# Reshaping a minibinder against Haemophilus influenzae TusD

The starting design was a 66-residue helical minibinder, modelled against the sulfurtransferase TusD homolog of Haemophilus influenzae. All structures and outcomes here were computational predictions, not measured results.

Target: MRYVIAVKSPIYGKQGAFLAYQFAESLIKKEHEISQIFFFQDGVSNGNALVYPANDEVNLQKHWQMFSITYNVPLHLCVAASQRRGVVDNLTTPTTAHYNLAEGFTIAGLGEFIAASLNADRVITL

Starting design: SLNFKSPAEKAAKRRTLRRLLRELEEEEISSIANSRFLLRVHRILDFPPDDPIVREIQAMLRRAQQ

A model of the two together, with the target as the first chain:
């Protein structure tokens, strides 16, 4: 089946993002498809390169990056949520030389997420 | 754009769209780009302009502006 995963949980301090990653891996292992993972609200911290795990937390951002490359699954951050929380790239803020978008993530609009979700068999929010 | 070929398929897509819209908060819908997209979404998905989903989107946008 084709899935879209929406992640509103922050990368660290709560378990929702880690559970979303484990769910994404399980879907791939069961031979399902994931058209994208969409991070919104507090979930945009998953793509902030300046957010670090505590010593007892796994490096979940690295796991997302390896997952995306391995299975060719796009990692999209909501534009509005990124702007509100200070996640910046060189495409949506072209006048700054300072940007903190993590490698492998893309800032994307709501329209692409809605279109992907309407073409999916399931949409899961965590 | 998406093309829905049956009333059942269109109804299923309308239900999915409603579910997605309920997950959105003021920050997503107060963006100028997002509000413009949301006002046009019925055309992109081939819903008639008098579909109840259009009024639901407009009400959501009004609440986000208050």
């Amino acid at each position: 089946m084709r899935y879209v995963i929406a992640v509103k949980s922050p990368i660290y301090g709560k378990q929702g993002a880690f559970l979303a990653y484990q769910f994404a891996e399980s879907l791939i292992k069961k031979e399902h498809e994931i058209s994208q993972i969409f991070f919104f609200q507090d979930g945009v911290s998953n793509g902030n390169a300046l957010v670090y795990p505590a010593n007892d937390e796994v490096n979940l951002q690295k796991h997302w990056q390896m997952f995306s490359i391995t299975y060719n699954v796009p990692l999209h951050l909501c534009v509005a949520a990124s702007q509100r929380r200070g996640v910046v790239d060189n495409l949506t803020t072209p006048t700054t030389a300072h940007y903190n978008l993590a490698e492998g993530f893309t800032i994307a609009g709501l329209g692409e997420f809605i279109a992907a979700s309407l073409n999916a068999d399931r949409v899961i929010t965590l | 754009s998406l093309n829905f070929k049956s009333p059942a398929e269109k109804a299923a897509k309308r239900r999915t769209l409603r579910r997605l819209l309920r997950e959105l908060e003021e920050e997503e819908i107060s963006s100028i780009a997002n509000s413009r997209f949301l006002l046009r979404v019925h055309r992109i998905l081939d819903f008639p302009p008098d579909d109840p989903i259009v009024r639901e989107i407009q009400a959501m946008l009004r609440r986000a502006q208050q």

The binder's first and third helices covered a hydrophobic target surface that included Leu110, Phe113, Ile114 and Leu118. Between those helices, an acidic loop and short helix faced target Gln41, Arg84 and Arg85.

## The acidic stretch and its neighbours

Trial 1 combined E23L, L24V and F37Y. Binder Glu23 had paired with target Lys8 and touched Gln41 and Thr125, Leu24 had rested on target Leu110, and Phe37 on target Gly111 and Ile114. The calculation strongly disfavored the set. No reliable pose emerged to show which swap mattered.

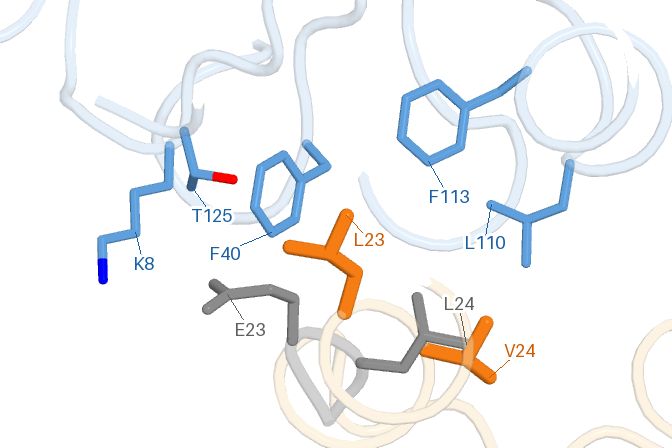
E23L and L24V near target Lys8, Leu110 and Thr125, with old side chains gray, new ones orange and target residues blue. Dashes in these pictures mark polar contacts in a single prediction; the discussion ignores those that don't recur across predictions.

Trial 2 made L2F, at a position without steady contact, and E25A, where glutamate had leaned on target Gln41. Predicted binding was essentially unchanged, so the starting design stayed. The phenylalanine reached target Ala115, Leu118 and Asn119 and the alanine still touched Gln41, but losses elsewhere may have offset the gain.

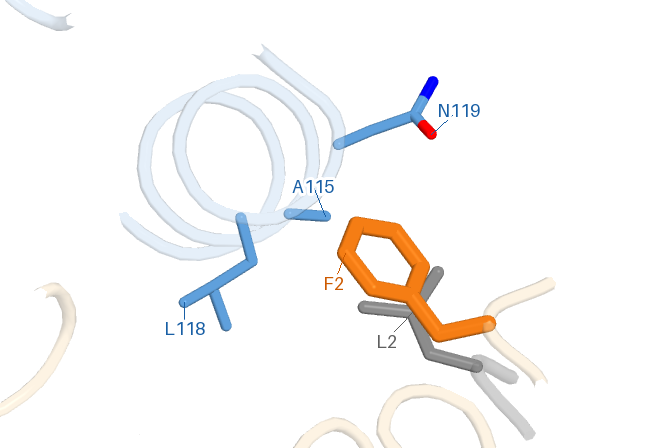
L2F beside target Ala115, Leu118 and Asn119.

Trial 3 tried E23Y, E28W and S31A. Besides the partner of target Lys8, it replaced a glutamate grazing target Phe40, Gln41, Cys78 and Ala80, and a serine grazing Ala80. It was predicted to diminish binding sharply. The binder could not be placed confidently, perhaps because two large rings crowded the site.

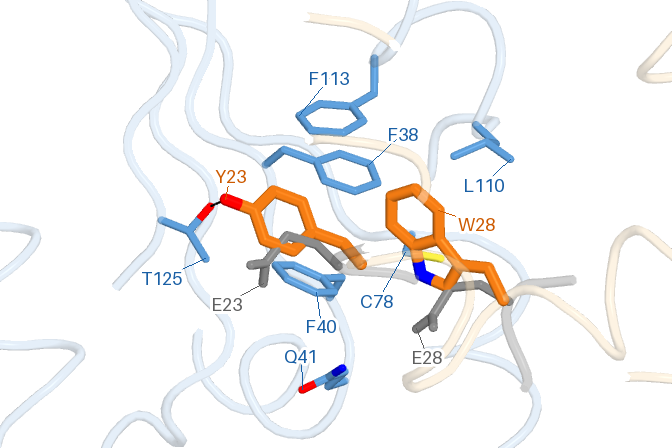
E28W and E23Y near target Phe40, Gln41 and Thr125.

Trial 4 paired E25D, shortening the side chain that lay against target Gln41, with A33N, which was off the interface. The pair was predicted to boost binding and became the incumbent. Binder Asp25 only brushed target Gln41 and Arg85, and Asn33 made no steady contact. The benefit may have been indirect, since binder Arg19 and Glu23 gained hydrogen bonds to the target's Val123 backbone and Thr125, respectively.

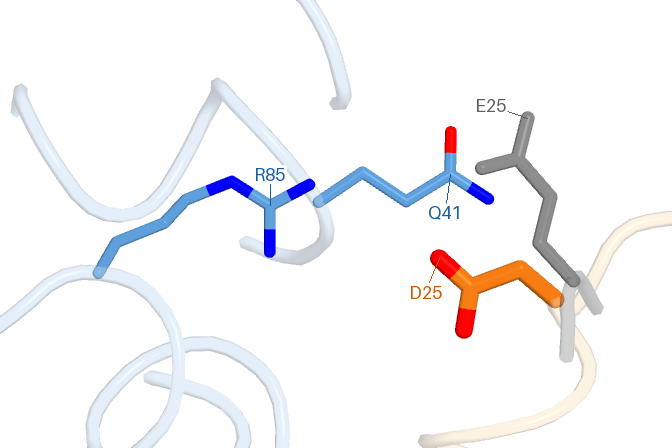
E25D beside target Gln41 and Arg85.

## The arginine patch and the third helix

Trial 5 introduced E28I and R40G. In the incumbent, Glu28 had touched target Phe40 and Leu110 and hydrogen-bonded to the Gln41 backbone, while Arg40 had bonded to the backbone of target Gly111. The pair was heavily disfavored and gave no dependable pose. Neither new side chain can hydrogen-bond, and glycine may also have loosened the helix.

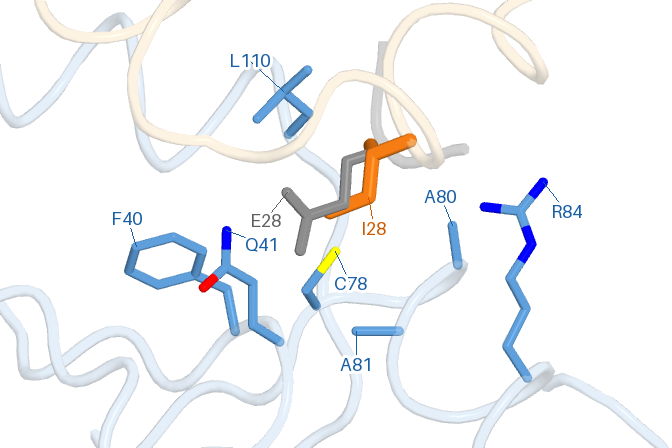
E28I near target Phe40, Gln41 and Leu110.

Trial 6 shortened three side chains with E23D, D25A and E27D. The originals had, respectively, bonded to target Gln41 and Thr125, brushed Gln41 and Arg85, and formed a salt bridge with Arg84. Predicted binding diminished. Binder Asp23 kept only the bond to target Thr125, Ala25 touched target Gln41, and Asp27 paired with target Arg85. The contacts offered no clear culprit.

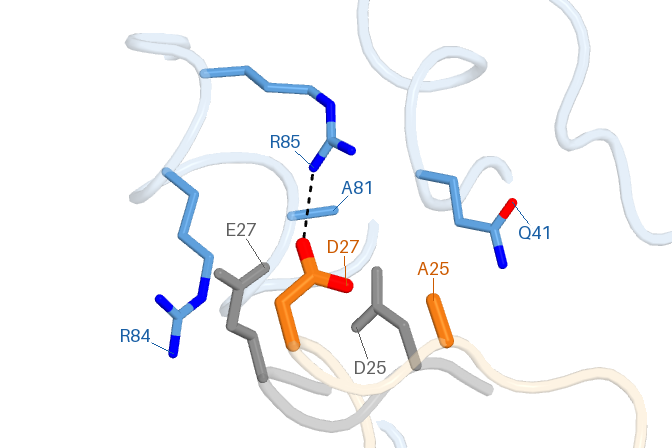
E27D and D25A near target Gln41, Arg84 and Arg85.

Trial 7 made D25N at the edge of target Gln41, R40A at target Gly111, and I44E, where isoleucine had covered target Ala115 and Leu118. The calculation disfavored it. Binder Asn25 stayed peripheral, while Ala40 and Glu44 made no steady contact, suggesting a looser hold by the third helix.

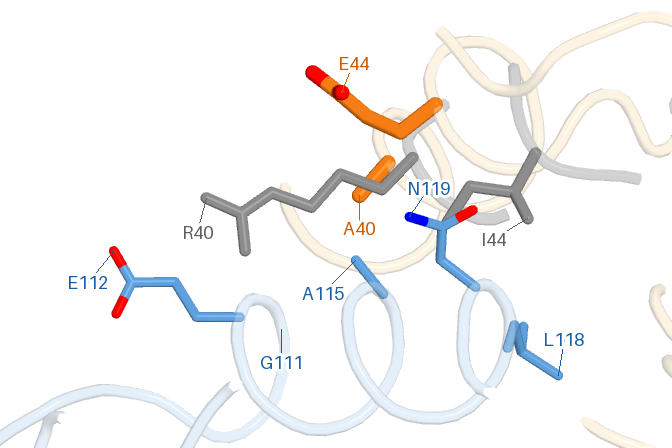
R40A and I44E near target Gly111, Ala115 and Leu118.

Trial 8 repeated D25N alongside E27W, replacing the salt-bridge partner of target Arg84. This was predicted to diminish binding. The tryptophan lay against that arginine, and the asparagine skimmed target Gln41. Removing two negative charges near the target's arginines, with no new hydrogen bond in return, may have been the cost.

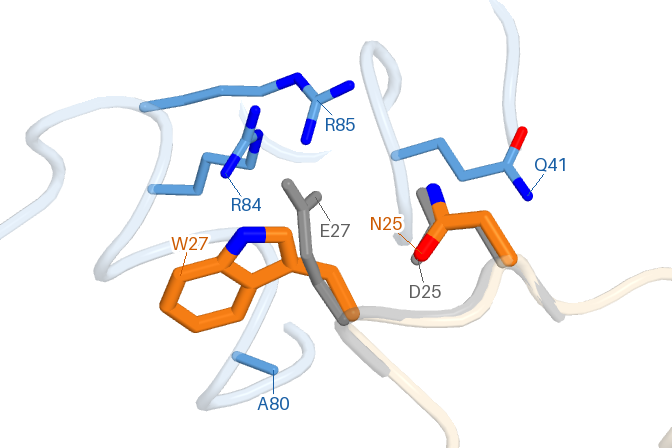
E27W and D25N near target Gln41, Arg84 and Arg85.

Trial 9 combined E27Y, I32V and I44Q. The old residues had paired with target Arg84, grazed Leu110, and covered Ala115 and Leu118, respectively. The calculation favored the set, and all three swaps were kept. Binder Tyr27 lay against target Ala80 and Arg84 and hydrogen-bonded to Arg85, so a ring with a polar tip plausibly suited this patch. Neither of the other new residues made steady contact, but the binder's N-terminus gained contacts with target Leu118 and Asn119. No single swap could take the credit.

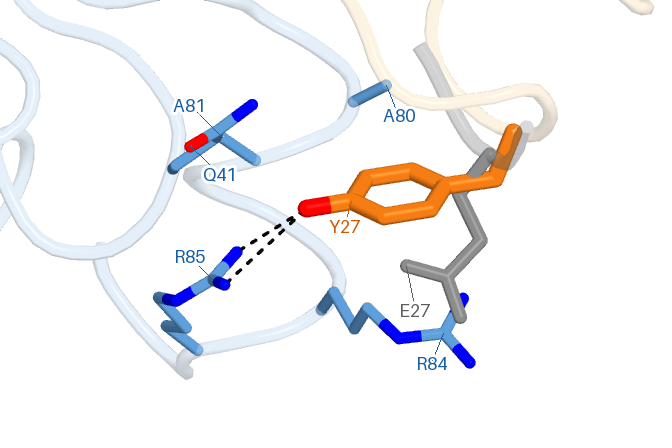
E27Y beside target Ala80, Arg84 and Arg85.

## The N-terminus and the polar edge

Trial 10 made S1W, L2W and F4V. The serine's backbone had bonded to target Asn119, the leucine had touched Ala115 and Leu118, and the phenylalanine Leu118. The calculation probably disfavored this version. Binder Trp1 kept the backbone bond and covered target Ala115 and Leu118, but positions 2 and 4 largely disengaged, so the added bulk seemed merely to relocate the packing.

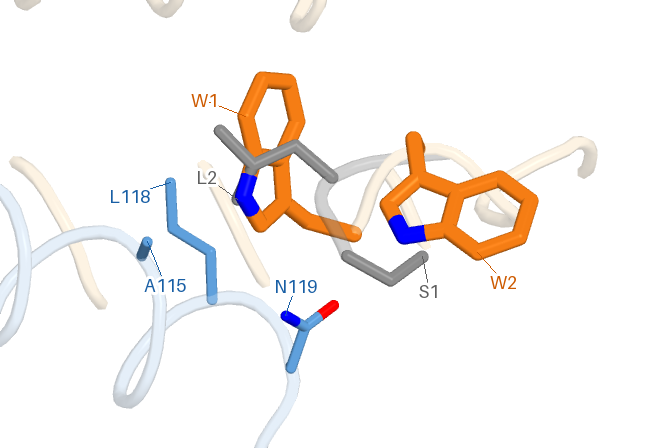
S1W and L2W near target Ala115, Leu118 and Asn119, with the old binder laid onto the new pose.

Trial 11 tried L2F at target Ala115 and Leu118, Y27E at the arginine patch, and F47M away from the interface. Predicted binding held about level, and the incumbent stayed. Binder Phe2 made the same contacts as leucine, and Glu27 regained its salt bridge with target Arg84. Charge pairing could apparently stand in for the tyrosine's contacts.

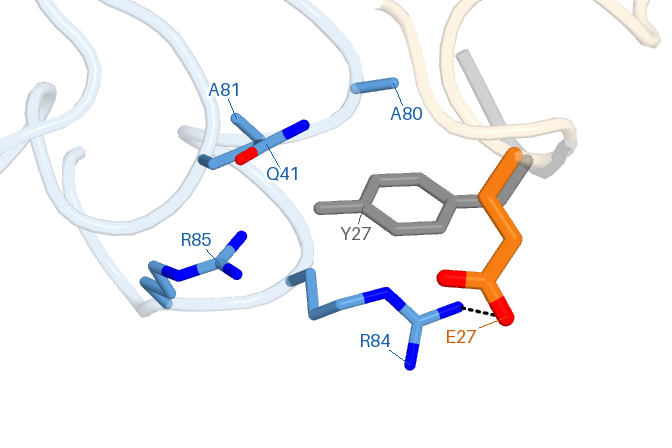
Y27E beside target Ala80, Arg84 and Arg85.

Trial 12 put the same Y27E with D25S and D46G, whose aspartates had brushed target Gln41 and made no steady contact, respectively. The combination was predicted to diminish binding. Binder Ser25 bonded to target Gln41, and Glu27 paired with target Arg85. N-terminal contacts slipped, but they had also done so in trial 11, leaving the result unexplained.

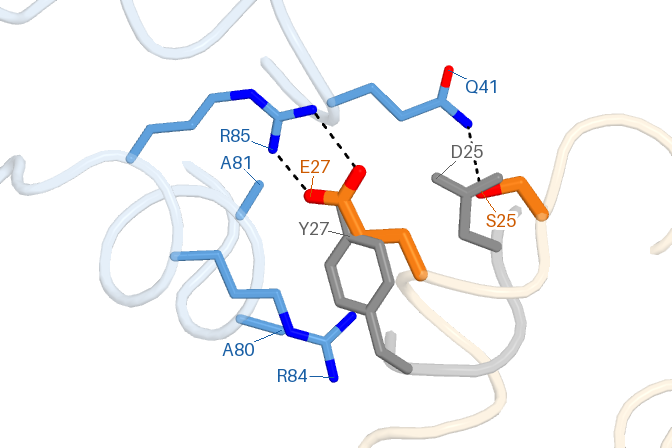
Y27E and D25S near target Gln41, Arg84 and Arg85.

Trial 13 combined S1V, K13W and F37L. Binder Ser1 had bonded to target Asn119, Lys13 had lain on target Leu118 and bonded to its backbone, and Phe37 had covered target Gly111 and Ile114. Predicted binding fell steeply, with no trustworthy pose. Tryptophan may have been too bulky to replace a flexible lysine, or leucine too small to replace the ring.

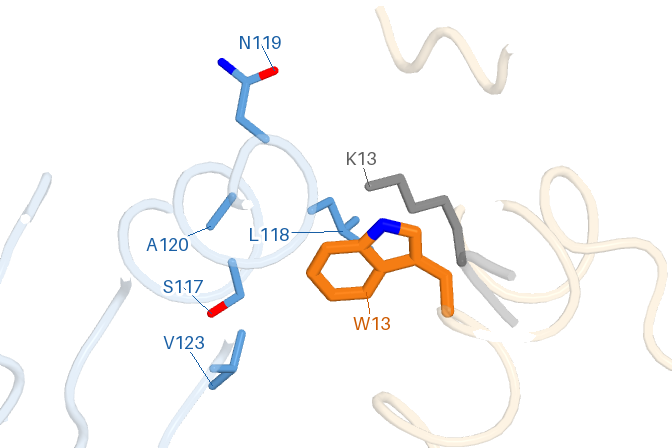
K13W near target Leu118, Asn119 and Ala120.

## In and around the central contacts

Trial 14 made V32I, S35L and Q58E, all at positions without steady target contact. The set was predicted to boost binding and became the incumbent. The new residues made no steady contact either, although binder Ile29 now reached target Leu110. Leucine favors helices more than serine does, so a steadier fold is one possible reason, but the contacts explained little.

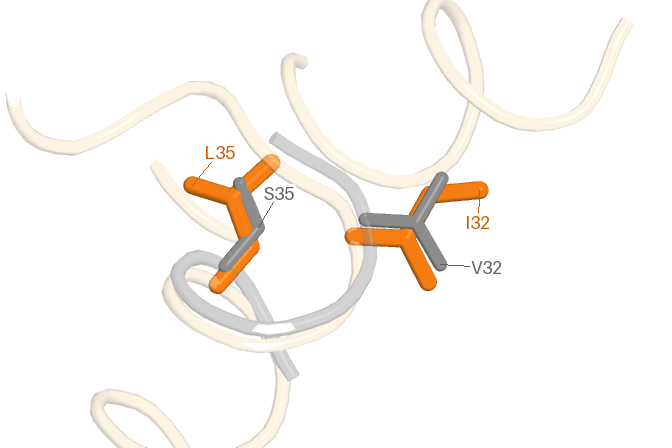
V32I and S35L, with no target residue close enough to draw.

Trial 15 paired E23D, at target Gln41 and Thr125, with Y27E, at target Ala80 and the arginines. The calculation was roughly indifferent, and neither swap was kept. Binder Asp23 still held target Thr125, while Glu27 formed a salt bridge with target Arg85. The shorter acid thus seemed tolerable, and trial 6 could not simply be blamed on it.

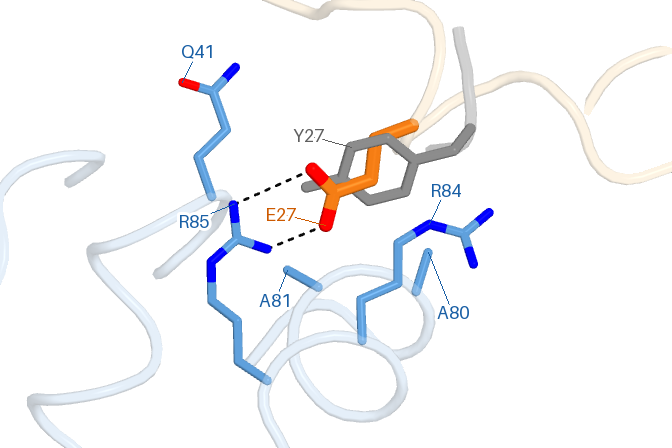
Y27E beside target Ala81, Arg84 and Arg85.

Trial 16 introduced T16M and L20Y. The threonine had touched target Leu118, and the leucine had nestled among Phe113, Ile114, Ser117 and Val123. The calculation strongly disfavored the pair. Binder Met16 spread over target Ser117, Leu118 and Val123, while Tyr20 reached target Ala6 and bonded to Thr125. Binder Glu23 lost that threonine and Arg19 lost its bond to target Val123, suggesting that the larger residues displaced useful interactions.

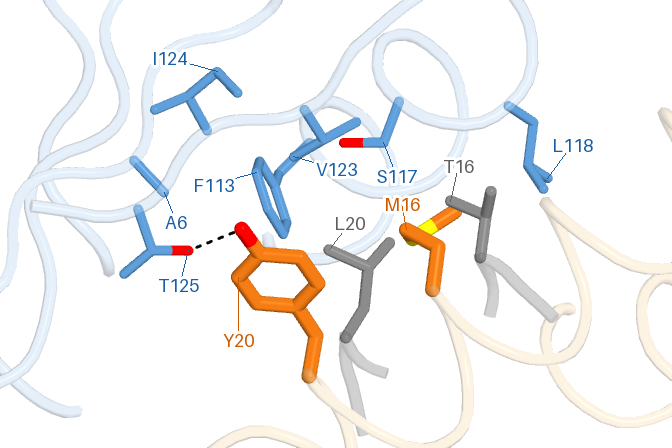
L20Y and T16M near target Phe113, Leu118, Val123 and Thr125.

Trial 17 made Y27D at the arginine patch, E28F at target Gln41 and Cys78, and F37Q at target Gly111 and Ile114. It was predicted to diminish binding greatly. Binder Asp27 paired with target Arg84, but Phe28 found no steady contact and Gln37 only skimmed target Gly111. Losing both a polar anchor and hydrophobic cover likely outweighed the salt bridge.

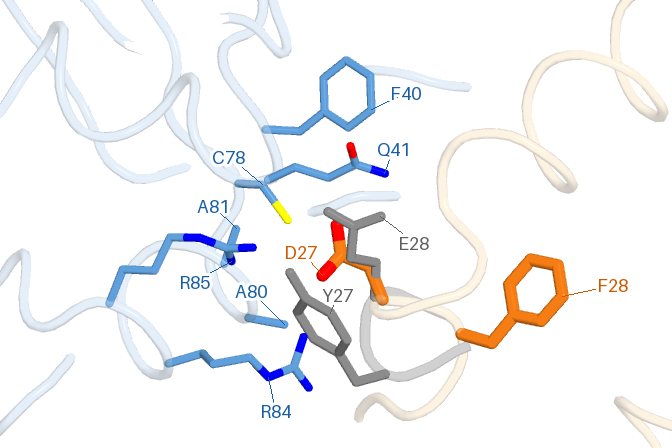
Y27D and E28F near target Gln41, Cys78 and Arg84.

## The whole interface

The best design came from trial 14 and was predicted to bind far better than the start. It carried E25D, E27Y, A33N, S35L, I44Q and Q58E, with position 32 back at isoleucine.

Final design: SLNFKSPAEKAAKRRTLRRLLRELDEYEISSINNLRFLLRVHRQLDFPPDDPIVREIEAMLRRAQQ

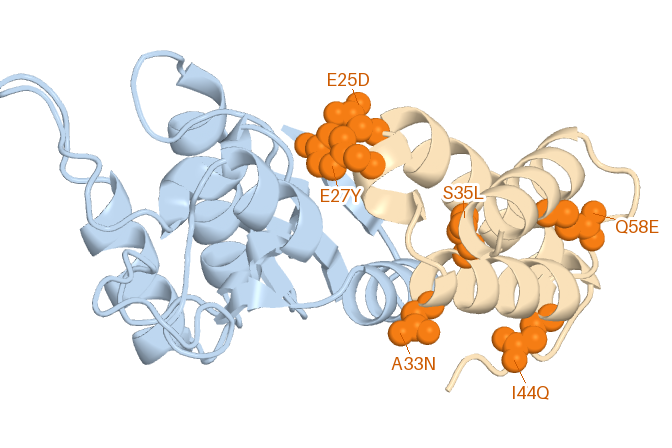
The final complex, with the target pale blue, the binder pale orange and side chains that differ from the start as orange spheres.

The predictions favored hydrophobic cover from target Leu110 to Leu118, supplied by binder Leu17, Leu20, Leu24, Ile29 and Phe37. Around it, they favored designs that kept long polar side chains at binder Lys13, Arg19 and Glu28, bonding to the target backbone, and an acid at position 23 facing target Thr125. Against the target's arginines, binder position 27 accepted either tyrosine or glutamate, and aspartate was the residue carried forward at 25.

The calculation strongly disfavored every design with an aromatic residue at binder position 13, 20, 23 or 28, an aliphatic one at 23 or 28, or a replacement for Phe37. Those swaps always came with others, so each is a risk to avoid and none a proven cause.